# Computed mutational analysis of a three-helix minibinder against the cupin protein WbuC

The target was WbuC, a cupin fold metalloprotein from Rheinheimera; the sequence used may be one domain of it. Cupins are compact β-barrel proteins, many of which hold a metal ion. Both the complexes and the binding outcomes described here were computed from predicted structures; nothing was measured.

Target sequence: MLLDQALFTELLATAAQQPRRRTFLNLHQSFAEPVQRVVIAMQPDSYVPPHRHTESQQWELFVMLAGTVDFLQFDEAGTVTARWHLCAGSAVTSLELAPGQWHTVLARGPGAVFLEVKQGPFDPAQPRHFAPFAPTEQDAQASFFQQWLCAATVGDVSPTWQEIAG

The site combined strand residues (T23 to N26, Q36, K118) with loops. Aromatic and proline side chains, notably F31, F122, P124, P127 and F130, gave it a greasy surface. Around them lay the basic residues R20, K118 and R128, and the acidic E55.

Starting binder, 88 residues: MKNSLKKFSDRYEEAEEMQDDFEEAADGFLRLTRSIKDPSEREFLKEQFRRLMLEYISNFESFMQEQGFNGEEFRAGFIAFFRRLLKR

Co-folded model of the target and the binder:
Amino acid sequence: MLLDQALFTELLATAAQQPRRRTFLNLHQSFAEPVQRVVIAMQPDSYVPPHRHTESQQWELFVMLAGTVDFLQFDEAGTVTARWHLCAGSAVTSLELAPGQWHTVLARGPGAVFLEVKQGPFDPAQPRHFAPFAPTEQDAQASFFQQWLCAATVGDVSPTWQEIAG
Amino acid sequence: MKNSLKKFSDRYEEAEEMQDDFEEAADGFLRLTRSIKDPSEREFLKEQFRRLMLEYISNFESFMQEQGFNGEEFRAGFIAFFRRLLKR
Repeated sequence: MLLDQALFTELLATAAQQPRRRTFLNLHQSFAEPVQRVVIAMQPDSYVPPHRHTESQQWELFVMLAGTVDFLQFDEAGTVTARWHLCAGSAVTSLELAPGQWHTVLARGPGAVFLEVKQGPFDPAQPRHFAPFAPTEQDAQASFFQQWLCAATVGDVSPTWQEIAG
Repeated sequence: MKNSLKKFSDRYEEAEEMQDDFEEAADGFLRLTRSIKDPSEREFLKEQFRRLMLEYISNFESFMQEQGFNGEEFRAGFIAFFRRLLKR
């Protein structure tokens, strides 16, 4: 199967129809696969809550296929410790994320498509942990937090989104 | 070919959503049990959480079996994970 522009255009259109504004195409066909390869298409308004894998030593590799993303890392307090700009066809196209880091990804521009490669097999003992400093996708403040993520720079502290004014 | 990739991708996403939903519920139960001072009430809530864990494992095994996979190969990992959660 070719990973080509026609596929990326179709995946971005599919993502636009999803409540989460993103979609996934697994290139592997078994939960038991030792190397998982996933094509992810994201619209710019897709909110990925900051998360990490604290119970595993699992690395993750991200390779841009179309468009641009920003990756953000955070410390335990929700302070931005890194922001990386990745763009397909540019000087910086890829990132390998160390295990245990609070992180998220933002699609920039009209949308982005990237490849995620990670160690398998699927392991129910290795859940994602969502960051307590950030709202869930279902919280009313998710769009406010997403707007903050768009503008945040290294050293900025995540806003207090719960019970601020009551 | 693309259609079969998409069907598996949807099932994989469903498995991840089951895991995420359970992790959120488990964290809520654990926070609740920590806030309770009475040891007998704490143990009662921990027992309800153990029952929830067993139900989740059964549902996940059934889901995997519907997909043509042997869900029991993940059972040991589930049990180890849940034992670590209960010791917190």

In its model, helix 1 of the binder supplied most contacts. F8 and Y12 covered target N26 and F31, Q19 lay against F122, P124 and P127, and E13, E16 and D20 paired with R20, K118 and R128. Helices 2 and 3 added aromatic contacts, and R84 paired with E55. Each mutant below was compared with the working design, meaning the best design up to that point.

## E24->Y

Binder E24, on helix 1, made only slight contact with target T136. The mutation exchanged its acidic side chain for an aromatic one. The modelled interface improved, and Y24 was carried forward. The new side chain lay against F130 and T136, and the likely reason is that an aromatic ring suits the neighbouring phenylalanine better than a charge does.

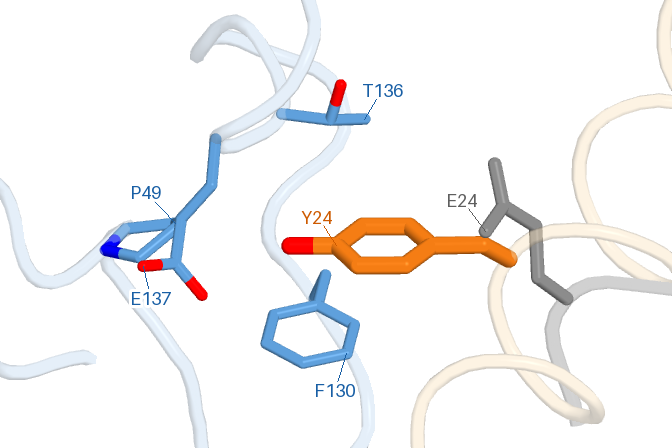
E24->Y in close-up, with the old side chain gray, the new one orange, and target residues P49, F130, T136 and E137 blue. Dashes in these pictures mark polar contacts in a single prediction; the text goes by what most predictions agree on, which may be fewer bonds.

## E13->W

Binder E13, on helix 1, formed a salt bridge with target R20 and rested against F24. The mutation put a large, neutral indole there. Predicted binding was sharply reduced, and E13 was kept. The mutant's placement on the target was no longer predicted with confidence, so its contacts cannot be read. Tryptophan cannot pair with R20 and is much bulkier than glutamate, and either property may have contributed.

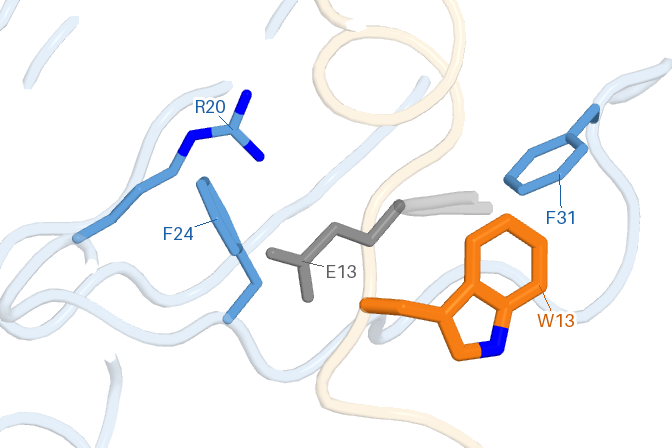
E13->W, shown with target residues R20, F24 and F31.

## R31->P

Binder R31 sat on helix 1 without a lasting contact to the target. The mutation introduced proline within the helix. This mutant underperformed the working design in silico by a wide margin, and R31 stayed. Again, no reliable binding pose was predicted. Since R31 had little contact to lose, the probable cause is proline's well-known tendency to disrupt helices, here in the helix that carried most of the interface.

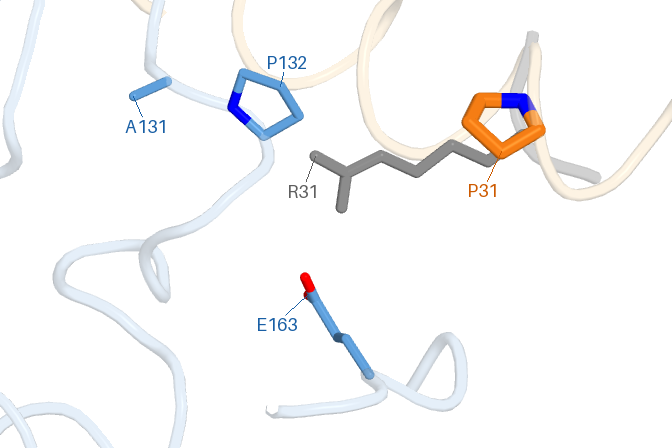
R31->P, laid onto the earlier design's pose, with target residues A131, P132 and E163.

## F81->Y

Binder F81, on helix 3, packed against target P127. The mutation kept the aromatic ring and added a hydroxyl. Predicted affinity increased, and Y81 entered the working design. The tyrosine still covered P127 and now also touched H129. A plausible reading is that the hydroxyl made the ring more compatible with a partly polar neighbourhood.

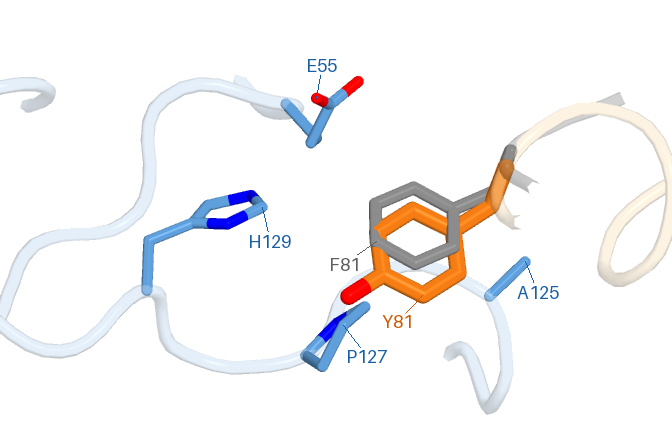
F81->Y, with target residues E55, A125, P127 and H129.

## R11->K/D27->M

Two helix 1 residues changed together. Binder R11 only grazed target F31, while D27 had no steady contact. The double mutant was predicted to boost binding, and both mutations were retained. K11 still only grazed F31, whereas M27 now rested on F130, where a greasy side chain should fit better than an acidic one. The gain came despite the loss of the modelled E13 to R20 salt bridge, and the separate shares of the two mutations remain unknown.

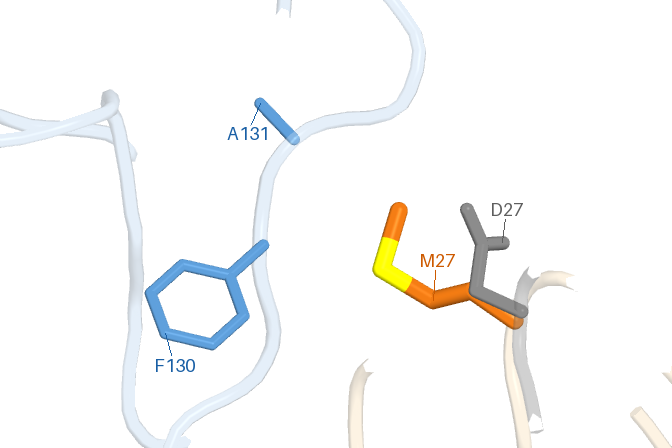
The D27->M position, with target residues F130 and A131.

## S9->T

Binder S9, on helix 1, hydrogen-bonded to the backbone of target N26 and packed on that residue. The mutation added one methyl group. Predicted binding was reduced, so S9 was kept. T9 preserved both interactions and gained contact with F24, so the local contacts do not explain the decline. The extra bulk may have been poorly tolerated, but that is only a guess.

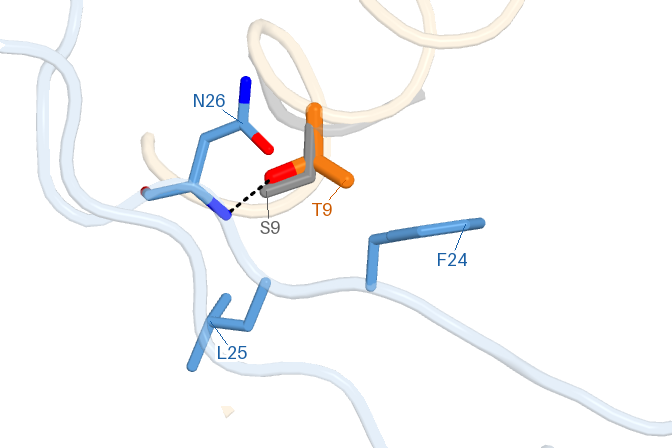
S9->T, with target residues F24, L25 and N26.

## Y12->A/R88->Q

Binder Y12, near the middle of the helix 1 contact surface, packed on target N26, F31, Q36 and F122 and hydrogen-bonded to Q36. R88, at the chain's end, barely met H129. The mutations shortened both side chains. The modelled interface deteriorated, and neither change was adopted. A12 touched only F31, and Q88 had no steady contact. The lost aromatic surface is a likely contributor, though this pair alone cannot divide the blame.

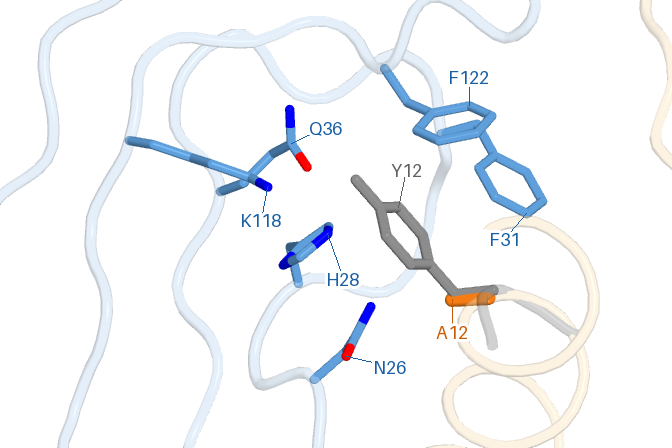
The Y12->A position, with target residues N26, H28, F31, Q36, K118 and F122.

## E16->D

Binder E16, on helix 1, formed a salt bridge with target K118. The mutation retained the negative charge on a shorter side chain. The mutant was predicted to diminish binding, and E16 remained. D16 paired with R20 and R128 instead and touched F24, leaving K118 without this partner. The shorter reach of aspartate probably caused the switch, which suggests that charge alone was not sufficient here.

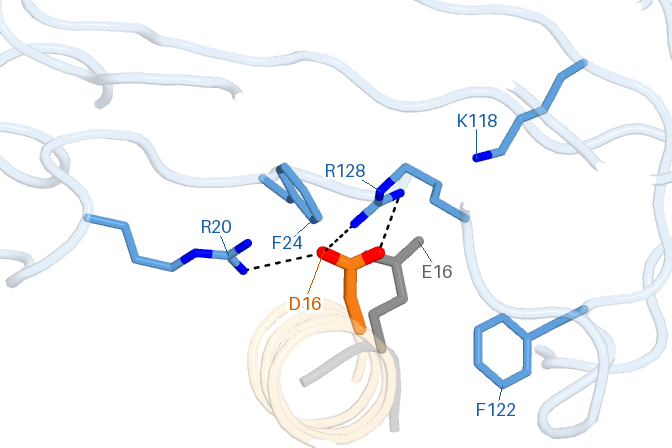
E16->D, with target residues R20, F24, K118, F122 and R128.

## R88->T

Binder R88, in the terminal loop, had only marginal contact with target H129. The mutation replaced it with a small, uncharged residue. Predicted affinity decreased, and R88 was retained. T88 had no steady contact. Elsewhere, E23 no longer packed on H129, nor R84 on E55, but so little was lost at position 88 itself that the contacts do not account for the result.

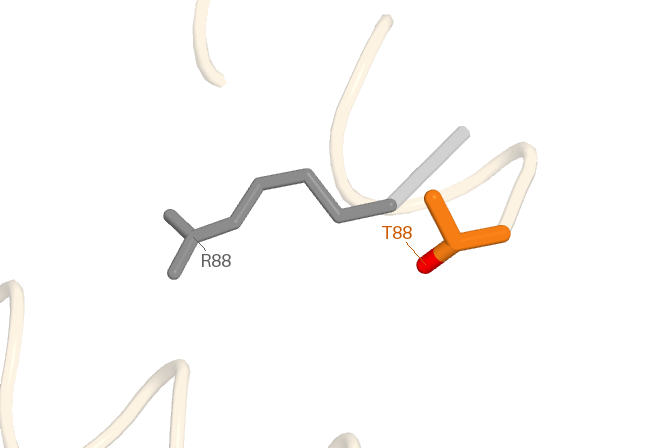
R88->T, with the old binder laid onto the new pose; no target residue lies close enough to be drawn.

## F8->T/Y24->A

Both mutations removed aromatic rings from helix 1. Binder F8 covered target N26, H28, Q29, S30 and F31, while Y24 packed on F130, T136 and Q138. The double mutant underperformed in silico, and both rings were kept. T8 merely brushed Q29, and A24 reached only T136. Loss of nonpolar contact area is the likely reason, but the effects of the two positions cannot be separated.

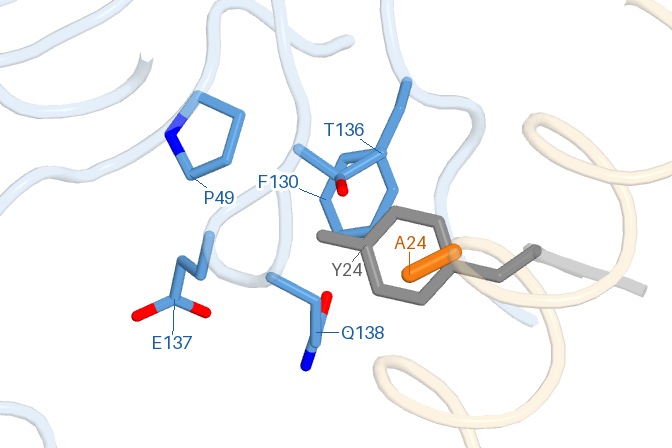
The Y24->A position, with target residues P49, F130, T136, E137 and Q138.

## Y12->M/Y81->F

Binder Y12 again packed on target N26, F31, Q36 and F122, with a hydrogen bond to Q36; Y81, on helix 3, packed on E55 and P127. The mutations made both side chains nonpolar. Predicted binding fell markedly, and the working design was unchanged. M12 kept N26, F31 and F122 but lost Q36, while F81 met P127 and H129. Methionine cannot make tyrosine's hydrogen bond, a possible factor, though the paired change leaves the cause open.

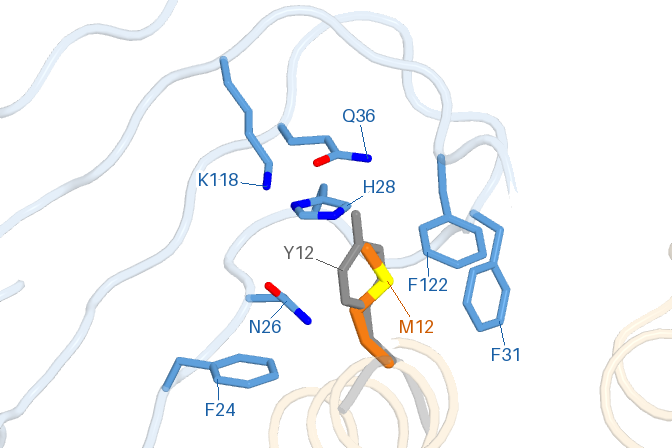
The Y12->M position, with target residues F24, N26, H28, F31, Q36, K118 and F122.

## Y12->S/F78->Y

Here Y12, with the same contacts as before, became a small polar residue, while binder F78, on helix 3 against target P124 and A125, gained a hydroxyl. The modelled interface was worse, and both original residues stayed. S12 hydrogen-bonded to N26 and touched F31, but no longer reached Q36 or F122. Y78 kept the contacts of F78. The reduced coverage at position 12 is the more visible change, although the pair was not separated.

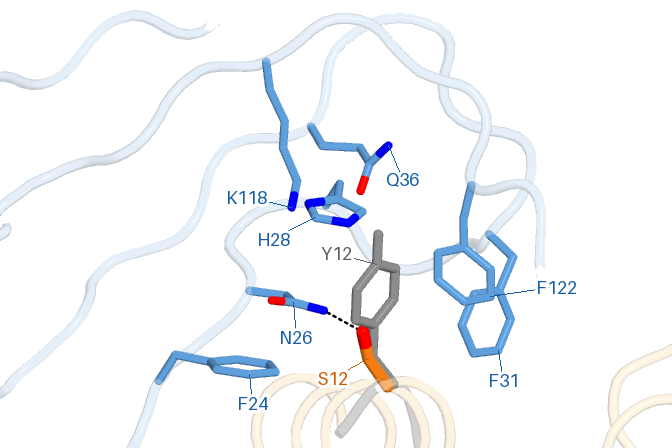
The Y12->S position, with target residues F24, N26, H28, F31, Q36, K118 and F122.

## Q19->R

Binder Q19, on helix 1, packed on target F122, P124 and P127 and hydrogen-bonded to the backbone of D123 and P124. The mutation introduced a longer, positively charged side chain. Predicted binding was reduced, and Q19 was kept. R19 held the same packing and bonded to the backbone of D123 and Q126, but it came close to R128. Repulsion between like charges is the likely cost.

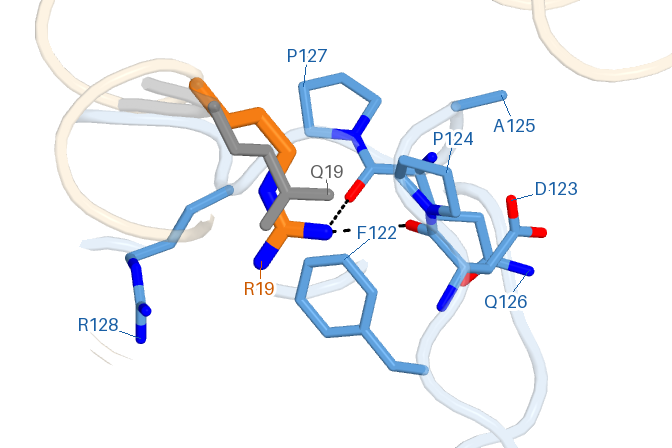
Q19->R, with target residues F122, D123, P124, A125, Q126, P127 and R128.

## Y81->R

Binder Y81 packed on target E55 and P127. The mutation exchanged its ring for a flexible, positively charged chain. The mutant was predicted to bind less well, and Y81 remained. R81 packed on and hydrogen-bonded to H129 but gave up P127. Losing the aromatic contact with that proline may have outweighed the new polar one.

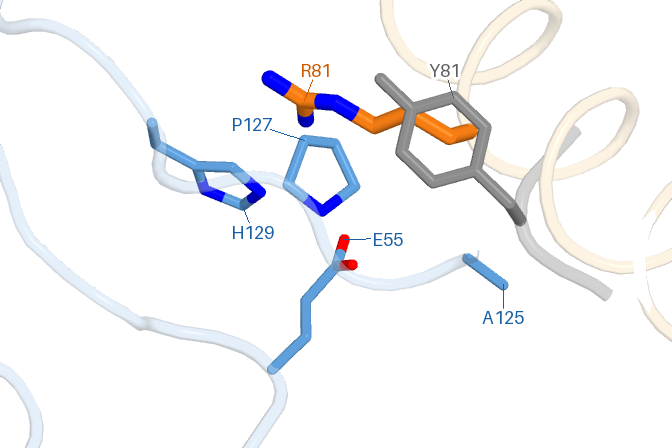
Y81->R, with target residues E55, A125, P127 and H129.

## F22->Y

Binder F22, on helix 1, had no steady contact with the target. The mutation added a hydroxyl to its ring. Predicted affinity rose, and Y22 was carried forward. The tyrosine hydrogen-bonded to the backbone of P124 and packed on P127. Phenylalanine's side chain cannot form such a hydrogen bond, which probably explains at least part of the gain.

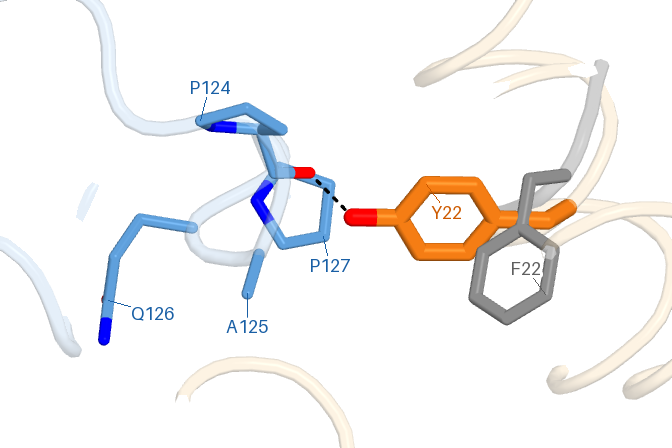
F22->Y, with target residues P124, A125, Q126 and P127.

## Y12->A

This mutation tested Y12 alone, its contacts with target N26, F31, Q36 and F122 still in place. Predicted binding dropped severely, and Y12 was kept. A12 touched only F31. The E16 salt bridge with K118 and the Y22 hydrogen bond to P124 also disappeared from the model. With no second mutation involved, the loss can be assigned to removing the tyrosine, probably through its large contact surface and polar hydroxyl.

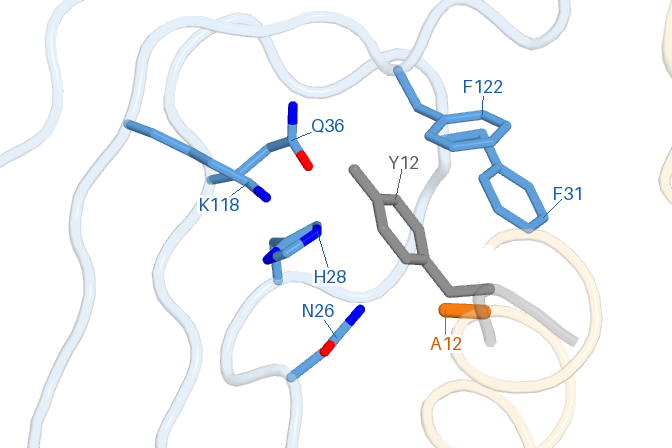
Y12->A, with target residues N26, H28, F31, Q36, K118 and F122.

## The final design

The best design was the working design containing Y22, carrying R11->K, F22->Y, E24->Y, D27->M and F81->Y. It was predicted to bind far better than the starting binder, with a confidently modelled interface.

Final binder: MKNSLKKFSDKYEEAEEMQDDYEYAAMGFLRLTRSIKDPSEREFLKEQFRRLMLEYISNFESFMQEQGFNGEEFRAGFIAYFRRLLKR

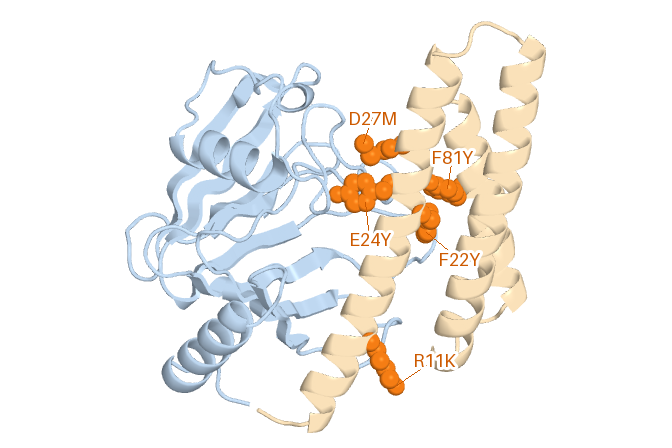
The whole final complex, with the target pale blue, the binder pale orange, and side chains that differ from the start as orange spheres.

## What this target wants from a binder

The predictions favor a binder whose first helix carries the interface. Its clearest requirement is tyrosine at position 12, covering target N26, F31, Q36 and F122: alanine alone was strongly unfavorable, and the methionine and serine variants, each tested with a second mutation, also fared worse. An aromatic residue at position 8 appears useful over N26 to F31, but its only test was shared with position 24.

Near target P124, P127 and F130, the predictions favor tyrosine at 22, 24 and 81, with methionine at 27 a probable help, since it was tested only alongside R11->K. Tyrosine at 22 and 81 outperformed phenylalanine in single mutations, suggesting value in rings that also carry a polar group.

Near the basic patch, glutamate is favored at 13 and 16, facing R20 and K118; aspartate at 16 was not an equal substitute. Neutral glutamine is preferred to arginine at 19, close to R128. Serine at 9 and arginine at 88 are also favored, for reasons the contacts leave unclear. The predictions advise against proline at 31 in helix 1, tryptophan at 13, and trading the ring at 81 for a positive charge.